# Side-chain replacements in a nanobody against beta-galactosidase

The target was a rosid beta-galactosidase, possibly a single domain of it: MSQSPEVRLSCEHGWHIAAINFASFGTPEGKCGTFTPGNCHADMLTIVKKACIGQDGCSIPISAAKLGDPCPGVVKRFVVEALCSE

The starting nanobody was: QVQLQESGGGLVQAGGSLTLSCAVSGLTFSPNQMGWFRQAPGKEREFVAAIDWRGGYTYYTDSVKGRFTISRDNAKNTVFLQMNSLKPEDTAVYYCAAEEVLPGRVTASLGYMDYWGQGTQVTVSS

The two are predicted to dock like this:
Amino acid sequence: MSQSPEVRLSCEHGWHIAAINFASFGTPEGKCGTFTPGNCHADMLTIVKKACIGQDGCSIPISAAKLGDPCPGVVKRFVVEALCSE
Amino acid sequence: QVQLQESGGGLVQAGGSLTLSCAVSGLTFSPNQMGWFRQAPGKEREFVAAIDWRGGYTYYTDSVKGRFTISRDNAKNTVFLQMNSLKPEDTAVYYCAAEEVLPGRVTASLGYMDYWGQGTQVTVSS
Repeated sequence: MSQSPEVRLSCEHGWHIAAINFASFGTPEGKCGTFTPGNCHADMLTIVKKACIGQDGCSIPISAAKLGDPCPGVVKRFVVEALCSE
Repeated sequence: QVQLQESGGGLVQAGGSLTLSCAVSGLTFSPNQMGWFRQAPGKEREFVAAIDWRGGYTYYTDSVKGRFTISRDNAKNTVFLQMNSLKPEDTAVYYCAAEEVLPGRVTASLGYMDYWGQGTQVTVSS
């Protein structure tokens, strides 16, 4: 069940998004610092970089139709990890 | 070693109010997001509300908007869920959940949390 149509990143005050370390739509595993794609992976790095690099925060709309569906019939998640810098 | 402890559940009449709280302990780093999910008998667990720790943005499922308010106490790594105008349909076990973030990084996720509490029962009688 999708309760949020977008993914949001927000750096600390005075910091900006300097790099995208991980971005995946599918079945990613792990936690911050250890994310890996899983068996189902649509690479979202380019989309997320375009929306977010250089800004103090960003939002990316989430929909299987808009992001592409790497594995129909599988429950999917969207995960992004970014580095903030002064 | 990470533990989430929910409290504040109980029995209340329709139209009433409850406040749930959840404290997280044992994190190595800071929370990125904390929130609440619920599961009614015979149904799948569903998202209720979440708050981004750094940006303070709040998210709610449509069925609770205007009735529930999520808030936080940064100093205690604690979130609260104020539930007003309760309906029998809100009856469920409510779970606290948290996502952790490394220093200098931020994460955003849809449908993903690192740690989960054991749940607290909320029962709304008509």

All structures and outcomes here came from computation, and none was measured in an experiment.

1. R105P replaced an arginine in the binder's CDR3 loop that lay against target Cys32 and formed a salt bridge with target Glu81. Predicted binding came out far weaker than for the starting design, which remained the baseline. No reliable complex emerged, possibly because proline both removed the charge pairing and constrained the backbone.

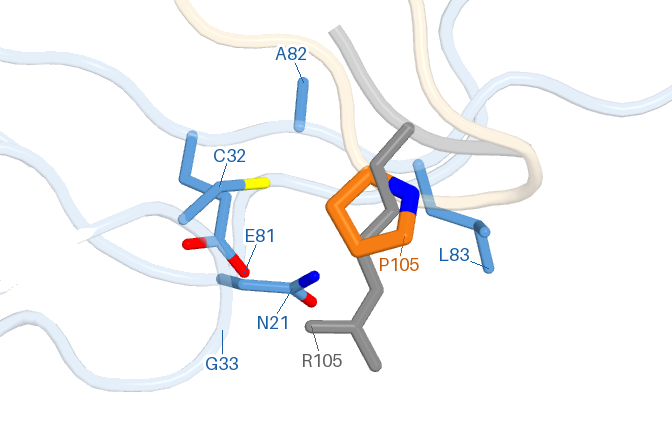
R105P, with the old side chain in gray, the new one in orange, and target residues including Cys32, Glu81 and Leu83 in blue. Dashes in these pictures mark polar contacts in a single prediction; a bond that most other predictions lack is treated as absent in the text.

2. W53S changed a CDR2 residue with no consistent target contact, while T107V changed a CDR3 residue touching target Cys32 and Glu81. The pair left computed affinity about the same and was not kept. Val107 also reached target Phe35, and binder Arg54 and Tyr57 gained hydrogen bonds to the target's Cys11 backbone and Arg8, respectively. The contacts did not explain the lack of improvement.

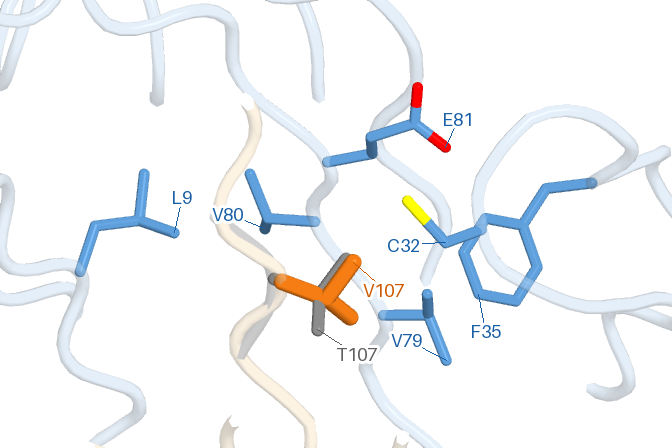
T107V beside target Cys32, Phe35 and Glu81.

3. V101T and A108P both altered CDR3. Val101 had touched target Cys32, while Ala108 lay along target Val7, Arg8 and Leu9 and shared a backbone hydrogen bond with Val80. This candidate was predicted to bind less tightly than the baseline and was dropped. Its placement was uncertain. Proline lacks an amide hydrogen and could have disrupted pairing with the target strand, although V101T may also have contributed.

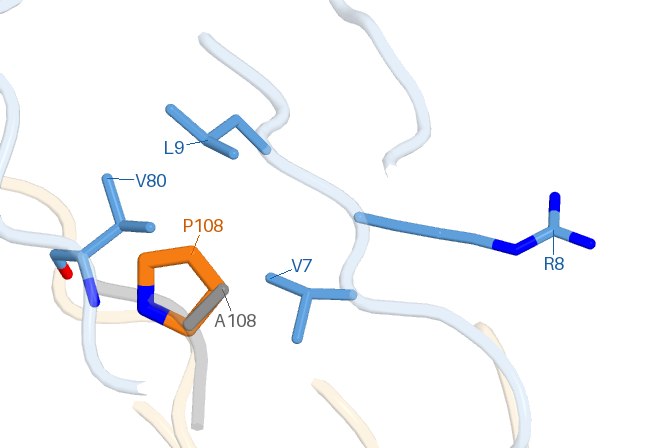
A108P with target Val7, Arg8, Leu9 and Val80.

4. E100I replaced a CDR3 glutamate that only grazed target Lys31 and Cys32. With it in place, modelled engagement was worse, so the baseline stood. No binding position was clearly favored. The glutamate may have offered a longer-range attraction to Lys31 that isoleucine could not.

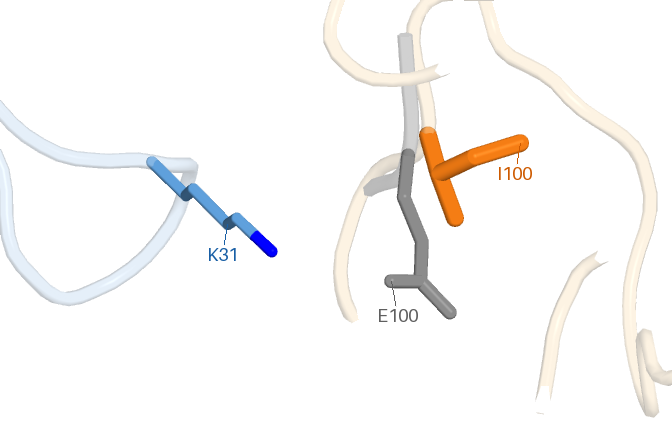
E100I near target Lys31.

5. G104S and T107R changed a CDR3 glycine whose backbone hydrogen-bonded to that of target Cys84, and the threonine against target Cys32 and Glu81. The expected effect on affinity was detrimental, and neither was retained. The new contacts were unclear. Serine may have restricted the loop, or arginine may have crowded its site, but the effects could not be separated.

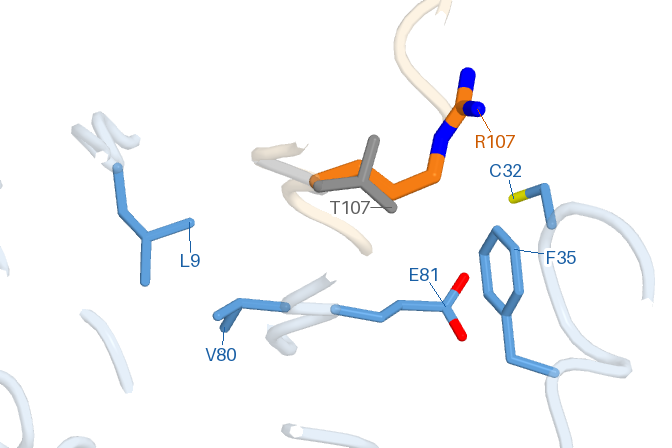
T107R among target Cys32, Phe35 and Glu81.

6. Y57L replaced a CDR2 tyrosine in faint contact with target Arg8 and Ser10. Computed binding came out weaker, and the tyrosine stayed. The candidate could not be placed reliably. Such light contacts explained little, though an aromatic ring and hydroxyl can interact with arginine in ways leucine cannot.

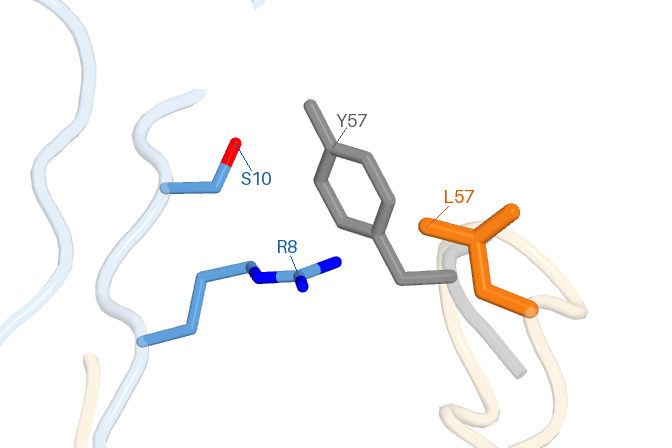
Y57L next to target Arg8 and Ser10.

7. Y112T shortened a CDR3 residue that hydrogen-bonded to the target's Gly30 backbone and rested against its Phe35, Arg77 and Val79. The change left predicted affinity about level and was not adopted. Thr112 only skimmed the target, and the hydrogen bonds from binder Leu110 to target Phe78 and binder Tyr115 to target Lys31 disappeared. Binder Thr107 gained contact with Phe35. Despite its many contacts, the tyrosine appeared dispensable.

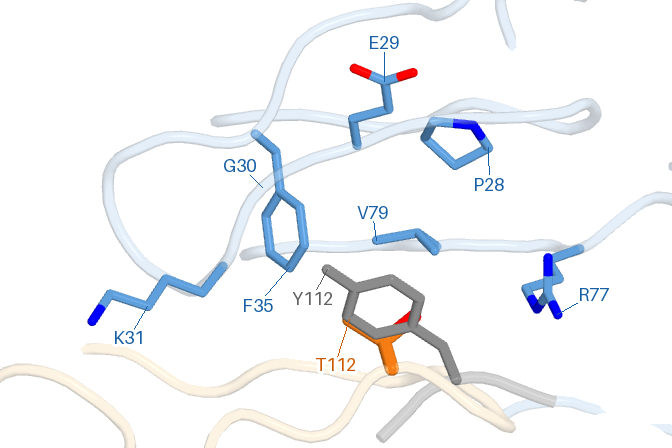
Y112T with target Gly30, Phe35, Arg77 and Val79.

8. L102R put a positive charge where a CDR3 leucine had leaned on target Cys32. Taken alone, it was expected to loosen binding, and it was discarded. No convincing arrangement was found. A nonpolar side chain probably suited the cysteine surface better than a strongly hydrated one.

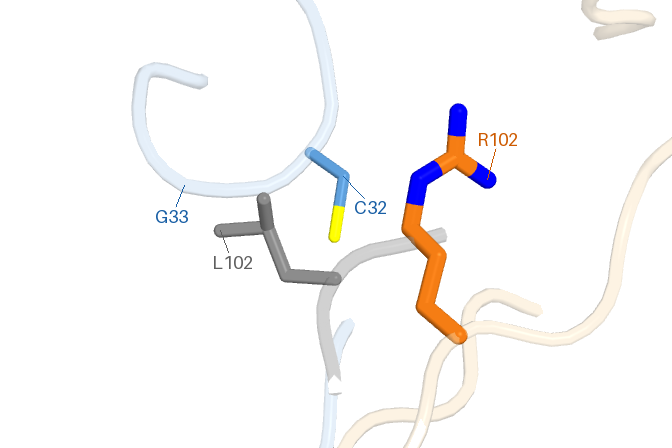
L102R beside target Cys32 and Gly33.

9. G111Y added a large ring at a CDR3 glycine that had just brushed target Arg77. With tyrosine there, the target was predicted to be engaged less well, leaving the baseline unchanged. The complex was poorly defined, perhaps because the rigid ring was hard to accommodate.

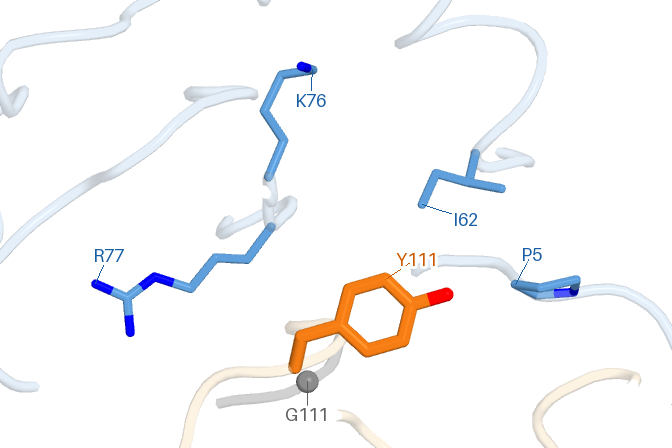
G111Y near target Ile62, Lys76 and Arg77.

10. V101L and S109F enlarged two CDR3 residues, the valine against target Cys32 and a serine lightly touching target Phe78 and Val79. The computed effect on affinity was severely detrimental, and both were dropped. No dependable structure resulted. Crowding against the target strand was plausible, but neither replacement was tested alone.

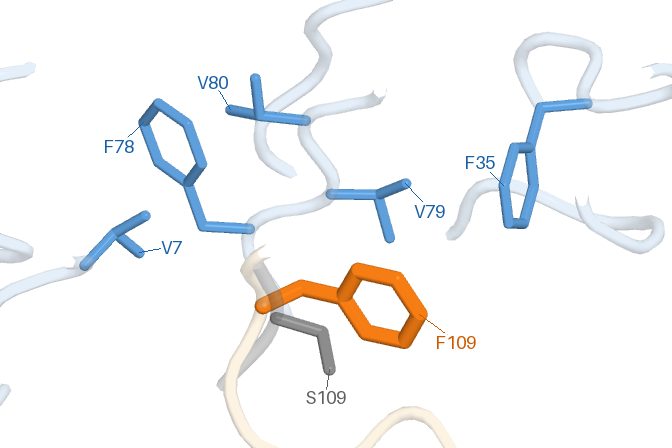
S109F alongside target Phe78, Val79 and Val80.

11. D114N neutralized a CDR3 aspartate at the fringe of target Gly30 and Lys31. Predicted binding came out about equal to that of the baseline, which was retained. Asn114 hydrogen-bonded to the Gly30 backbone and lay against Lys31, but binder Tyr115 lost its hydrogen bond to that lysine, and some packing elsewhere lapsed. Gains and losses seemed to cancel.

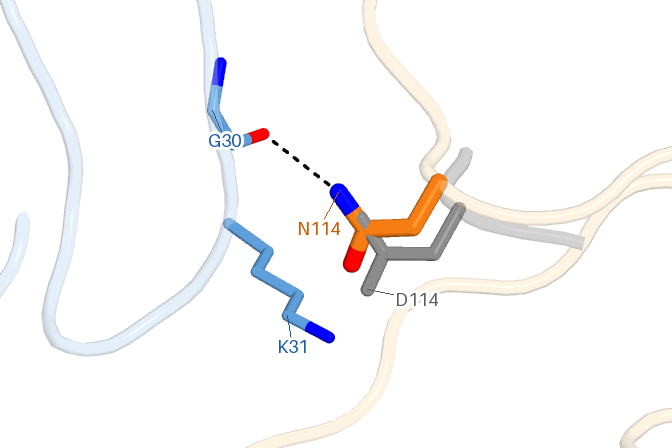
D114N with target Gly30 and Lys31.

12. Y112L replaced the CDR3 tyrosine that contacted target Gly30, Phe35, Arg77 and Val79. The change increased modelled affinity, and this candidate became the baseline. Leu112 kept only Arg77 as a partner, while binder Thr107 reached target Phe35 and binder Leu110 reached target Val7. Some packing on target Arg8 and Ala82 was lost. Leucine may have let the loop settle more comfortably than tyrosine while offering more nonpolar surface than threonine.

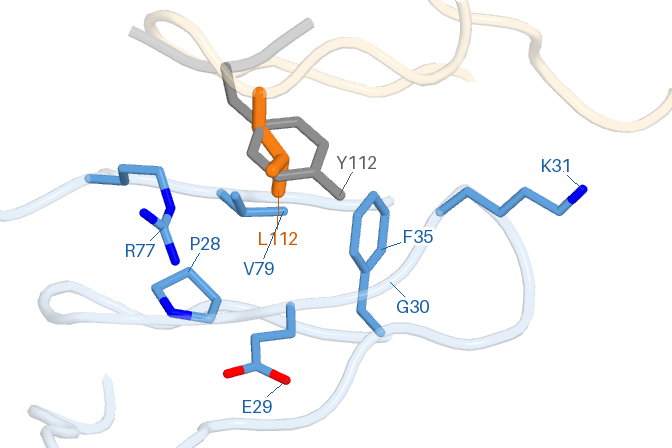
Y112L among target Gly30, Phe35, Arg77 and Val79.

13. T107V swapped a hydroxyl for a methyl group in the CDR3 residue now touching target Cys32, Phe35 and Glu81. On its own, it was predicted to tighten binding, and it joined the baseline. Val107 kept those partners, while binder Tyr59, Val106 and Leu112 gained contact with target Val7, Ala82 and Glu29, respectively. Valine probably matched the cysteine and phenylalanine surfaces better. In candidate 2, W53S or the presence of Tyr112 may have masked that benefit.

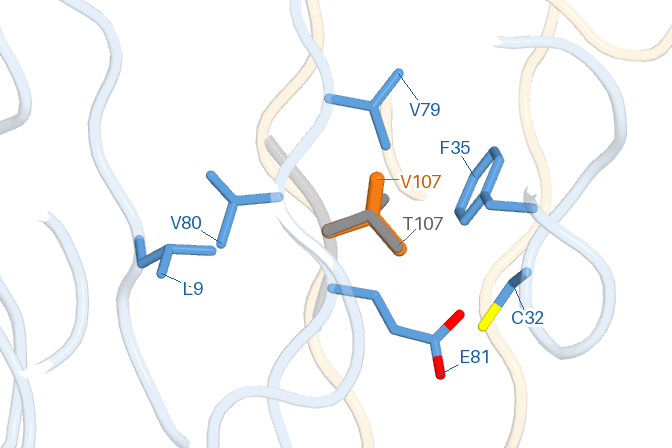
T107V with target Cys32, Phe35, Val79 and Glu81.

14. V101I and L102E altered CDR3 neighbors at target Cys32, which the leucine rested on and the valine now only brushed. With both in place, predicted engagement was far worse, and neither was carried forward. The binding geometry was unresolved. As with L102R, charge at a nonpolar contact was a likely cause, though V101I could not be ruled out.

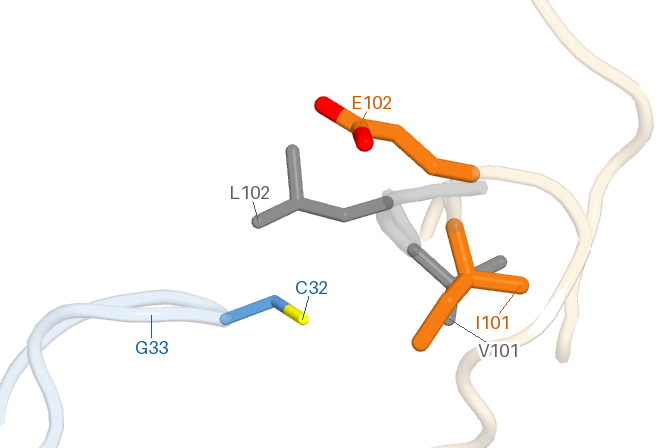
L102E and V101I near target Cys32 and Gly33.

15. V106A trimmed a CDR3 valine that touched target Leu9, Ala82 and Cys84 and shared a backbone hydrogen bond with Ala82. The expected effect on affinity was strongly beneficial, making this the new baseline. Ala106 preserved the hydrogen bond and the Leu9 contact and also met target Cys11. Binder Arg54 regained a salt bridge to target Glu12 seen in the starting design. The smaller side chain may have allowed the nanobody to sit closer.

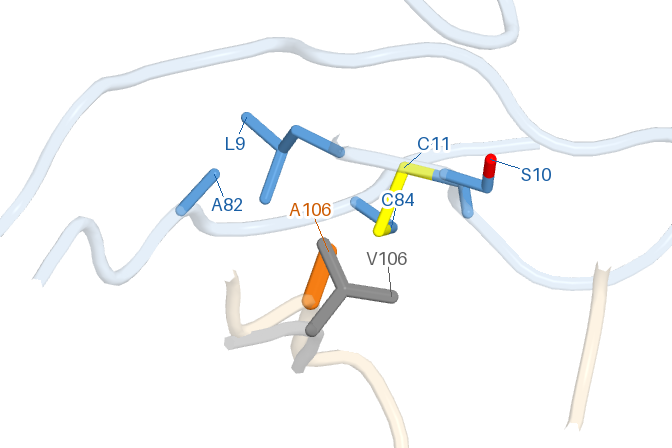
V106A among target Leu9, Cys11, Ala82 and Cys84.

16. G55I and G111Q gave side chains to two glycines, the first in CDR2 without a lasting target contact and the second in CDR3 at the edge of target Arg77. Computed binding came out stronger than for the baseline, and both were kept. Ile55 settled against target Arg8 and Ser10, and Gln111 against Arg77. Either could have supplied the gain, and flexible glutamine may have fitted where tyrosine had not.

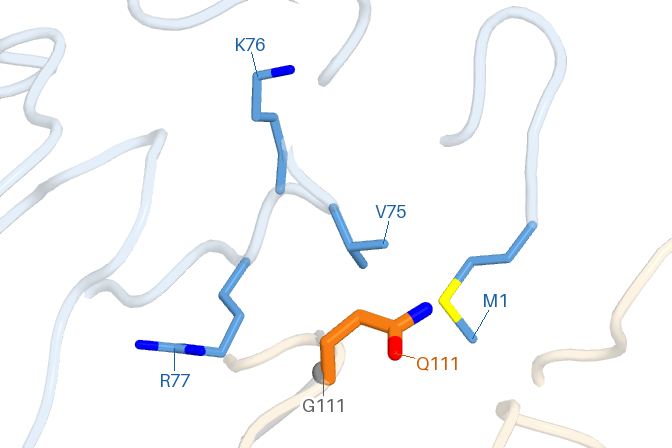
G111Q beside target Met1, Lys76 and Arg77.

The best design carried G55I, V106A, T107V, G111Q and Y112L, and was predicted to bind far better than the starting nanobody.

Its sequence was: QVQLQESGGGLVQAGGSLTLSCAVSGLTFSPNQMGWFRQAPGKEREFVAAIDWRIGYTYYTDSVKGRFTISRDNAKNTVFLQMNSLKPEDTAVYYCAAEEVLPGRAVASLQLMDYWGQGTQVTVSS

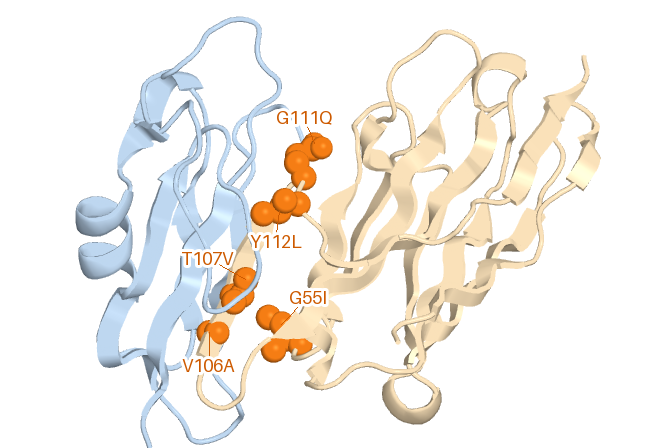
The whole final complex, with the target in pale blue, the binder in pale orange, and side chains that differ from the start as orange spheres.

Against this target, the predictions favored a CDR3 running along the target's Phe78 to Cys84 strand, held by backbone hydrogen bonds from binder positions 104, 106, 108 and 110. Within that loop, they preferred a small alanine at 106, a nonpolar valine at 107 and leucine at 112. They also favored keeping binder Leu102 against target Cys32 and binder Arg105 paired with target Glu81. CDR2 covered the target's Val7 to Glu12 stretch through Arg54, Ile55, Tyr57 and Tyr59, although Ile55 was favored only in combination with Gln111.

The predictions argued against proline at binder position 105, charge at 102, a bulky ring at 111, and trading Glu100 or Tyr57 for the aliphatic residues tried. Proline at 108, arginine at 107, phenylalanine at 109, serine at 104 and replacements of Val101 were also suspect, but each was tested only as part of a pair.